User: A phenylalanine on a loop stands out in this site, with several binder side chains gathered around it. The target is a DUF4417 domain-containing protein from Erysipelotrichaceae, and its partner is an 88-residue minibinder.

Target: MPGRELTIKKYNLDLYVPFETDGPFEMPVIKKTLHIPKELIGFNEAISSKNYQSGIHMFIDDYQFERIWNTPERYVNILKQYDCVLTPDFSLYMDMPRAMKVWNIYRSRLIGQYLQNLGICVIPTVSWAERETYTFCFDGIEPGGVVAISTIGCIKDEFARSIWKDGVDYMIDKLKPTAILIYGQSIEHDFNGTKVIYYKNKVIERARKHGRQRSEQWCQ

Starting binder: SERKLRKLRAAMGVRRLYYEIKDLLERFFGFSSDEARDIIRDVMRGRDTVESAARKLNARSGGREPAAVRRIAELLREALRNWAIKRA

Predicted complex (target, then binder):
């Protein structure tokens, strides 16, 4: 087997469309959608679930969706049956090297664009860390559409909540979303007239007893 | 499979050719990175033709870069051929 082709597949370079990118780090572009799902279930449930009326969210631990990156073609047939797919929520830890944060944003955009090009309804998951990440973490999202964020880890951690609020304000100004899907408990905030839709379930409430670990994931 | 390998090689071709064209646009015509991407994107999407793009480049340089224009046109045609294989 040619070693170069194996390396290309390892990095998903055959999915990359160089002229459909945004920003100085060439983030793959996700075209906007106005679609709003009625309910969401986690990708960890999508393999065995038959609830195709749900959209698929990735607000779960990275190890549970990393397989999408490793073998993206394997999951296309499953994912296309669902109402929509939110892009992967690869972690942006505050103590990560910036290069790894850029890489994780790039990976999320690449998978999202790939699925969207196959006709799947894709909603971008937006995430950020410290203020310096604002120079790239919103690239590759066409403005004026529906976007998704979570409040996991931000409810009881005042520092995480302040980072969340600052990034939401910047996101609204930068992306001008028509609606924001929020997965998790509400946080009091002025969304400047932007439509907000909350998605909550009992799994999130029970997982709150592990909130310290999730808050260390920095408002993903 | 032979078909999957051919598509993979075509995708690699599009990527290689894109960066070569972009480099030429930046170096010989003074385009920013975003401007160069948009020129290539318009051709790859079929919004512009190779011939029309070449005419605009020649006009921009005042006819002073005919070799670069010809090279860019050649690379764009090859990129379009690879892009068609990738999408087939």
């Amino acid at each position: 087997m040619p070693g170069r082709e194996l390396t290309i597949k390892k990095y998903n370079l055959d999915l990359y469309v160089p002229f459909e990118t945004d920003g100085p780090f060439e983030m793959p572009v996700i075209k906007k959608t106005l679609h709003i799902p009625k309910e969401l279930i986690g990708f960890n449930e999508a393999i065995s679930s038959k609830n195709y009326q749900s959209g698929i969210h990735m607000f779960i631990d990275d190890y549970q969706f990393e397989r999408i990156w490793n073998t993206p073609e394997r999951y296309v047939n499953i994912l296309k049956q669902y109402d929509c797919v939110l892009t992967p929520d690869f972690s942006l830890y505050m103590d990560m090297p910036r290069a790894m944060k850029v890489w994780n944003i790039y990976r999320s955009r690449l998978i999202g664009q790939y699925l969207q090009n196959l006709g799947i309804c894709v909603i971008p998951t937006v995430s950020w860390a410290e203020r310096e990440t604002y120079t790239f973490c919103f690239d590759g999202i066409e403005p004026g559409g529906v976007v998704a964020i979570s409040t996991i880890g931000c409810i009881k951690d005042e520092f995480a909540r302040s980072i969340w609020k600052d990034g939401v304000d910047y996101m609204i100004d930068k992306l001008k979303p028509t609606a924001i899907l929020i997965y998790g408990q509400s946080i009091e905030h002025d969304f400047n007239g932007t439509k907000v839709i909350y998605y909550k379930n009992k799994v999130i409430e029970r997982a709150r007893k592990h909130g310290r670990q999730r808050s260390e994931q920095w408002c993903q | 499979s032979e078909r999957k390998l051919r598509k993979l090689r075509a995708a690699m071709g599009v990527r290689r050719l894109y960066y070569e064209i972009k480099d030429l646009l930046e170096r010989f015509f003074g385009f920013s990175s975003d401007e160069a991407r948009d020129i290539i994107r318009d051709v790859m999407r079929g919004r512009d033709t190779v011939e029309s793009a070449a005419r605009k480049l020649n006009a921009r340089s005042g006819g002073r870069e005919p070799a670069a224009v010809r090279r860019i046109a050649e690379l764009l045609r090859e990129a379009l051929r690879n892009w068609a294989i990738k999408r087939a």

How do they meet?

Expert: Binder helix 1 runs along the target from Glu5 to Phe19, the phenylalanine you mention, which helices 2 and 4 also touch. Every structure and outcome here is a model's prediction, untested by experiment.

User: If the Leu8Phe design were built, would it beat the starting binder?

Expert: Most likely, yes. On helix 1, leucine lies against target Glu5 and Lys9. The larger ring also reaches Ile8 and Asp14, probably burying more surface. This becomes the working design.

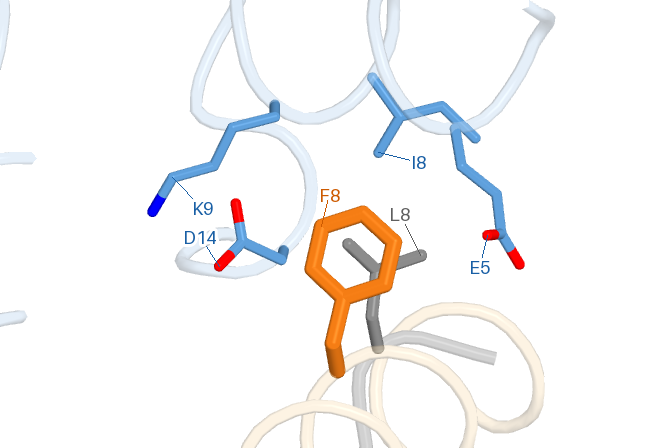
Leu8Phe, with the old side chain gray, the new one orange, and target Glu5, Ile8, Lys9 and Asp14 blue. These views use one predicted model apiece and draw its polar contacts as dashes; the description keeps to bonds found in a majority of the models.

User: Any binding benefit from Arg9Tyr, Met12Leu, Tyr19Trp and Arg41Tyr together?

Expert: None; they are a large predicted liability. Binder position 9 trades its salt bridge to target Glu5 for a hydrogen bond, and 12 loses Leu13 and Asp14. Hydrogen bonds also vanish from position 19 to target Tyr16 and Glu26, and from 41 to the Phe19 backbone. No single swap can be blamed.

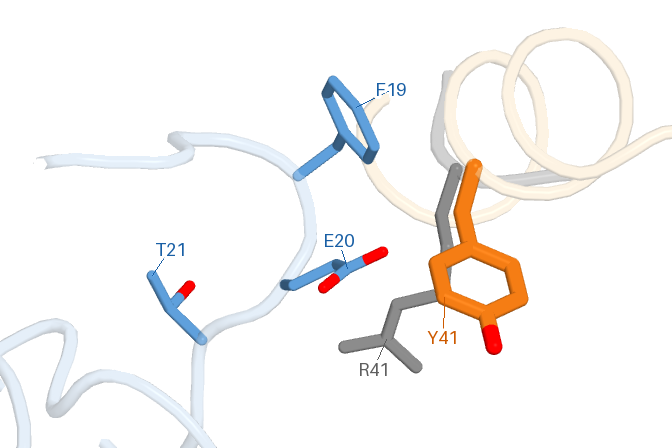
Arg41Tyr beside target Phe19, Glu20 and Thr21.

User: What would you expect from Arg15Ile?

Expert: Expect stronger binding, probably. This helix 1 arginine rests only on target Tyr16, whereas isoleucine also meets Leu13 and Pro18. A compact, branched hydrocarbon seems to suit that nonpolar patch better than a long, charged chain. The swap joins the working design.

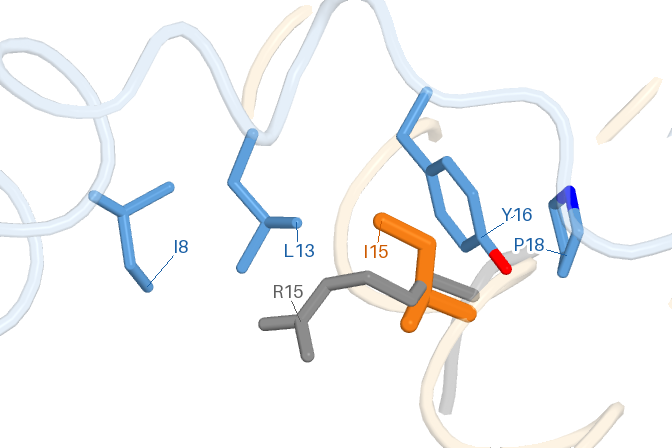
Arg15Ile among target Ile8, Leu13, Tyr16 and Pro18.

User: Which way does affinity move with Phe8Met?

Expert: It is predicted to stay put. Methionine keeps target Glu5, Ile8 and Asp14 but lets go of Lys9, suggesting that reach matters more here than an aromatic ring. The working design retains phenylalanine.

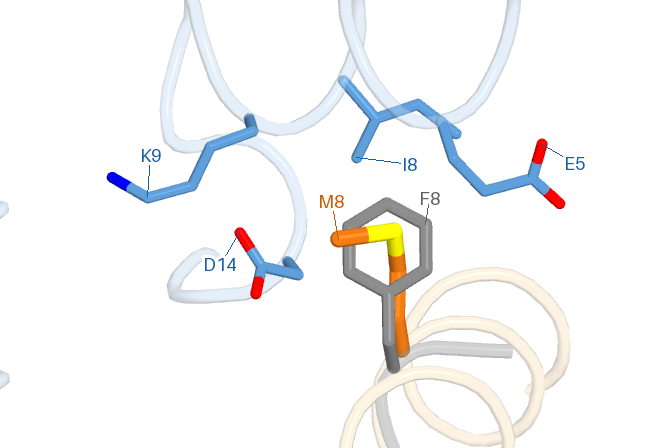
Phe8Met against target Glu5, Ile8, Lys9 and Asp14.

User: Would an Ala59Arg version beat the working design?

Expert: Probably not; they would be even. Neither side chain at this helix 3 position makes lasting contact with the target, and alanine stays.

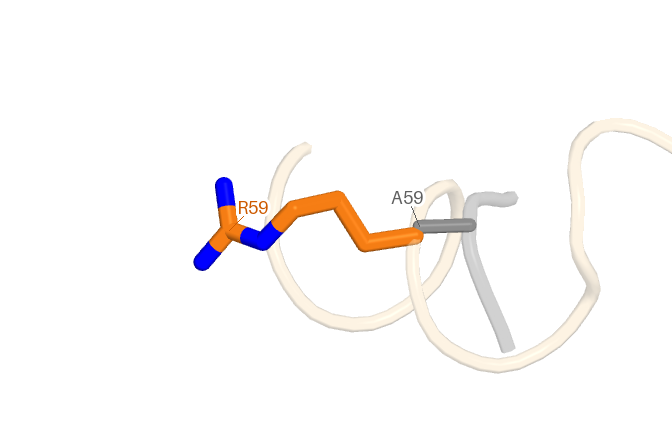
Ala59Arg, with no target residue near enough to show.

User: Is anything gained from Leu5Phe, Tyr18Thr, Tyr19Met and Arg41Gly?

Expert: No, predicted binding is far weaker. Binder Phe5 settles against target Met1, but Thr18 keeps only Pro18, losing Phe19, which Gly41 merely grazes. Binder Met19 gives up the tyrosine's packing and hydrogen bonds with target Tyr16 and Glu26. Together, the swaps probably loosen the hold on the loop.

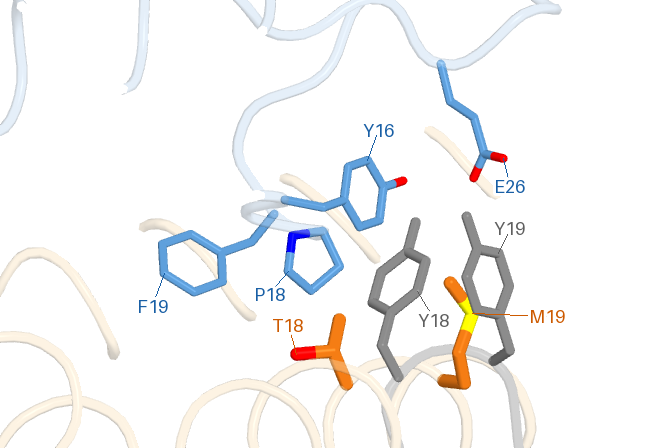
Tyr18Thr and Tyr19Met with target Tyr16, Pro18, Phe19 and Glu26.

User: What should happen with Phe8Ile, Ile15Asn, Tyr18Gly and Arg37Val?

Expert: Expect much weaker binding. The old side chains cover target residues including Ile8, Leu13, Pro18 and Phe19. This design cannot be placed reliably on the target, so its contacts are unknown, though smaller or more polar replacements plausibly sacrifice nonpolar packing.

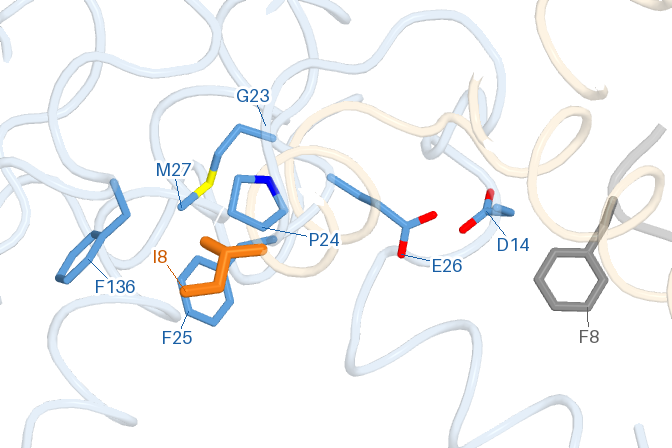
Phe8Ile in the variant laid onto the earlier design's pose, with target residues including Asp14, Phe25 and Glu26.

User: Where does Gly13Ala take the affinity?

Expert: Nowhere, by prediction. Alanine generally favors a helix more than glycine does, but neither engages the target from this spot on helix 1. The swap is dropped.

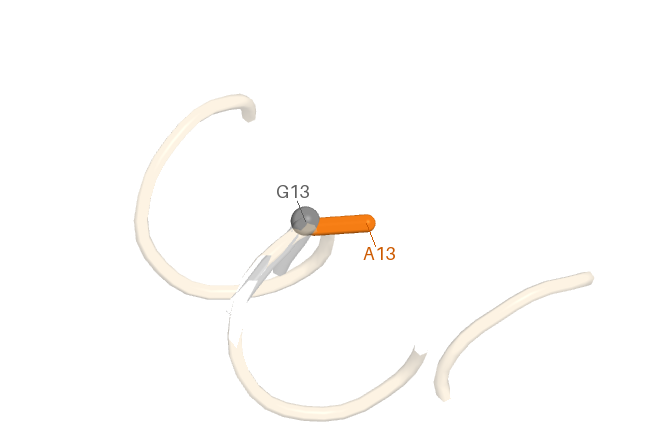
Gly13Ala, with no target residue close enough to draw.

User: If built, would Val69Ile outdo the working design?

Expert: Probably not; a tie is predicted. Both side chains lack a steady target partner from helix 4, so the extra carbon has no evident job at the interface. Valine remains.

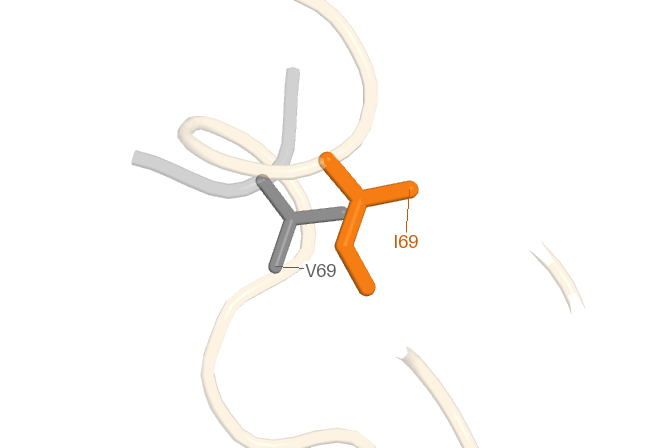
Val69Ile, with no target residue in drawing range.

User: Does Arg37Leu bring any benefit?

Expert: None. It is a predicted liability. Both residues lean on target Phe19 from helix 2. Elsewhere, binder Val14 gains Phe19, while binder Arg9 and Tyr19 stop packing against target Glu5 and Tyr16, respectively. The binder may settle differently, but the local contacts do not explain the loss.

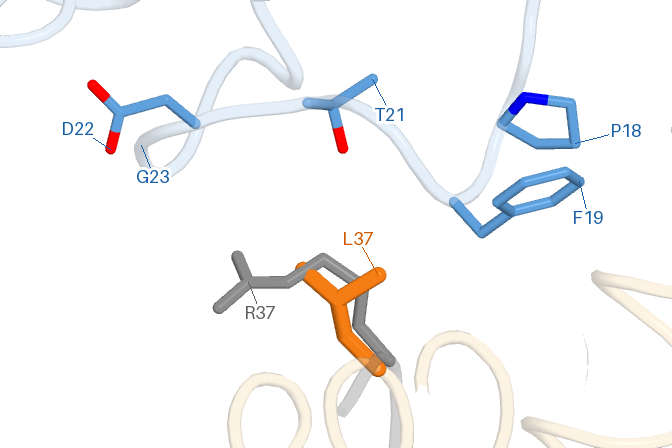
Arg37Leu near target Pro18, Phe19 and Thr21.

User: What would you expect of Lys86Val?

Expert: Expect roughly unchanged binding. This helix 4 lysine only brushes target Asp14 through Val17, and valine makes no lasting contact, so there seems little to lose. Lysine stays.

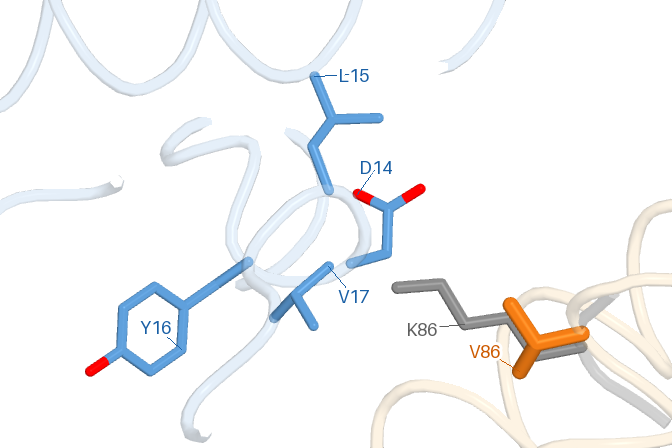
Lys86Val beside target Asp14, Leu15, Tyr16 and Val17.

User: Which direction does affinity go with Phe8Asn, Arg41Gly, Met44Ile and Arg45Asn?

Expert: Downward, in the prediction. Small, polar Asn8 on the binder loses the ring's packing and just skims target Asp14, while Gly41 hardly reaches target Phe19. Binder Ile44 keeps Phe19, and Asn45 gains it while replacing a salt bridge to target Glu20 with a hydrogen bond. Lost packing is a plausible cause, though no swap is isolated.

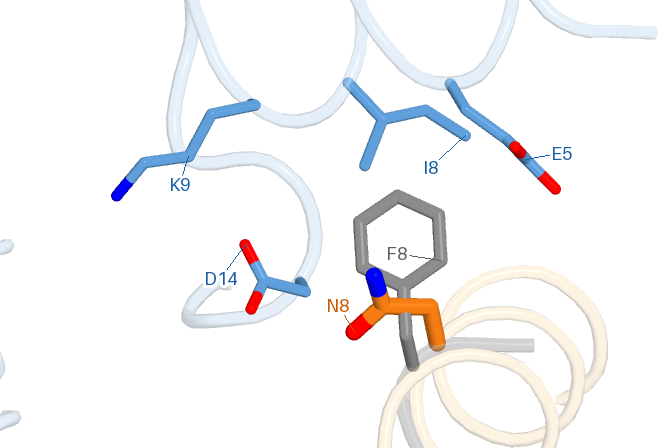
Phe8Asn with target Glu5, Ile8, Lys9 and Asp14.

User: Would Arg45Leu alone beat the working design?

Expert: Probably not; they come out level in the model. This helix 2 position exchanges its salt bridge with target Glu20 for nonpolar contact with Phe19, and the two may offset each other. Arginine is retained.

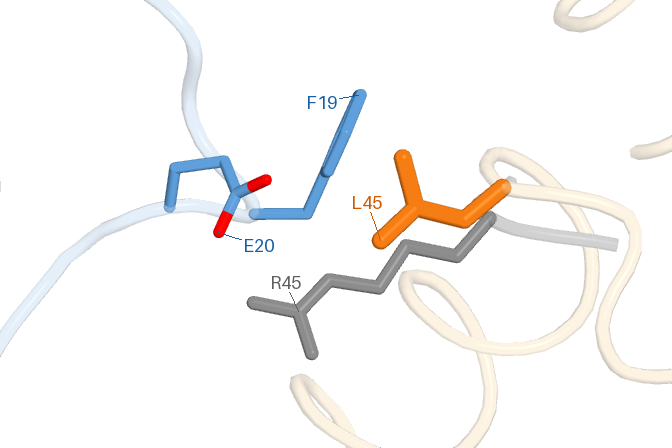
Arg45Leu next to target Phe19 and Glu20.

User: Any benefit from Phe8Met, Asp42Arg, Arg47Glu and Arg70Glu?

Expert: Yes, a predicted benefit, and all four enter the working design. Binder Met8 holds target Glu5 and Ile8 but releases Lys9 and Asp14. Binder positions 42 on helix 2, 47 in a loop and 70 on helix 4 have no steady target contact before or after.

Meanwhile, binder Leu5 picks up target Glu5 as Arg9 stops packing there, and binder Arg41 gains a hydrogen bond to the target's Phe19 backbone and a salt bridge with Glu20. Since Phe8Met alone is neutral, the charge reversals may help indirectly, but none can be credited individually.

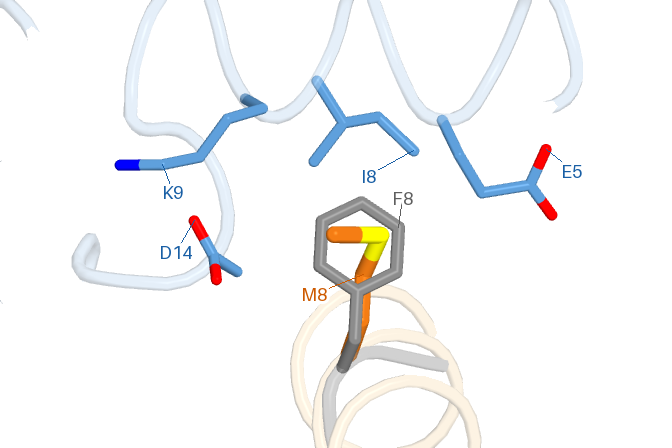
Phe8Met alongside target Glu5, Ile8, Lys9 and Asp14.

User: What do you expect from Ala11Glu, Met12Asp, Val14Ile and Arg37Lys?

Expert: Much weaker binding is expected. Binder Glu11 puts a negative charge against target Asp14, where alanine sits without repulsion. Binder Asp12 gains a salt bridge to target Arg4 but loses Leu13, while Ile14 keeps target Pro18. Binder Lys37 leaves target Phe19 for the Thr21 backbone, and binder Arg41 loses its polar links. Repulsion and poorer packing may both contribute.

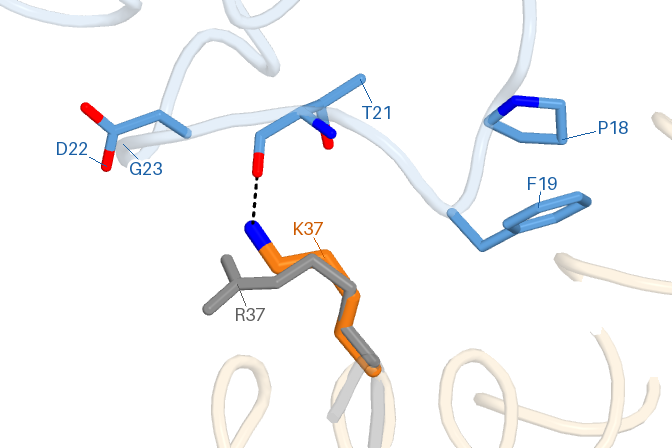
Arg37Lys near target Pro18, Phe19 and Thr21.

User: How does affinity shift with Arg9Leu?

Expert: Computed affinity holds steady. By now this helix 1 arginine only grazes target Glu5, so leucine's lack of contact appears to cost little. The swap is not kept.

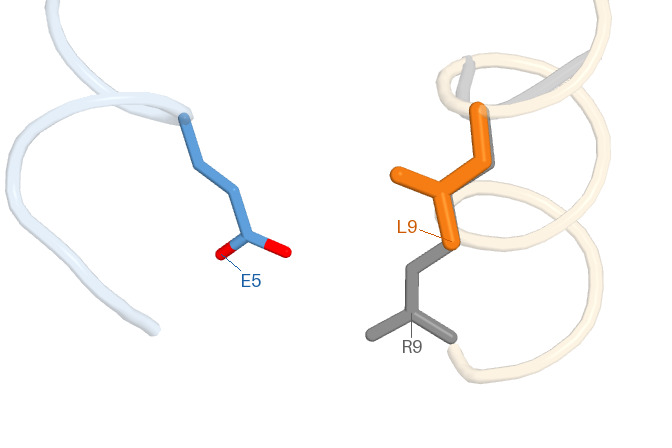
Arg9Leu with target Glu5.

User: Which design comes out best overall?

Expert: The one carrying Leu8Met, Arg15Ile, Asp42Arg, Arg47Glu and Arg70Glu. It is predicted to bind far better than the start, with a confidently modelled interface.

Final binder: SERKLRKMRAAMGVIRLYYEIKDLLERFFGFSSDEARDIIRRVMRGEDTVESAARKLNARSGGREPAAVERIAELLREALRNWAIKRA

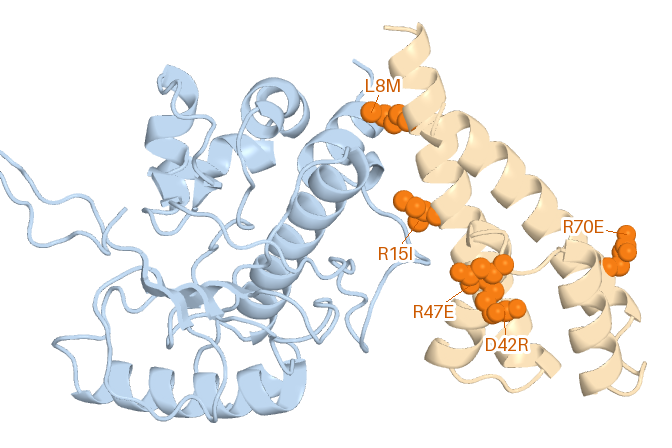
The whole final complex, with the target pale blue, the binder pale orange and side chains changed from the start as orange spheres.

User: So what does this target want from a binder?

Expert: Along binder helix 1, the predictions favor nonpolar side chains: methionine or phenylalanine at 8 to reach target Ile8, and isoleucine at 15 against target Tyr16 and Pro18. The best design also keeps small Ala11 by target Asp14, Met12 on target Ile8 and Leu13, and Tyr19 hydrogen-bonded to target Tyr16 and Glu26.

Around target Phe19, it places binder Tyr18, Arg37, Arg41, Met44 and Trp83, with Arg41 also pairing with target Glu20. Of that group, only Arg37 has support from an isolated swap. Binder position 45 accepts arginine or leucine.

The predictions disfavor leucine at binder position 37. On the less certain evidence of combined swaps, they also argue against acids at 11 and 12, small polar residues at 8 and 15, and replacing Tyr18, Tyr19 or Arg41.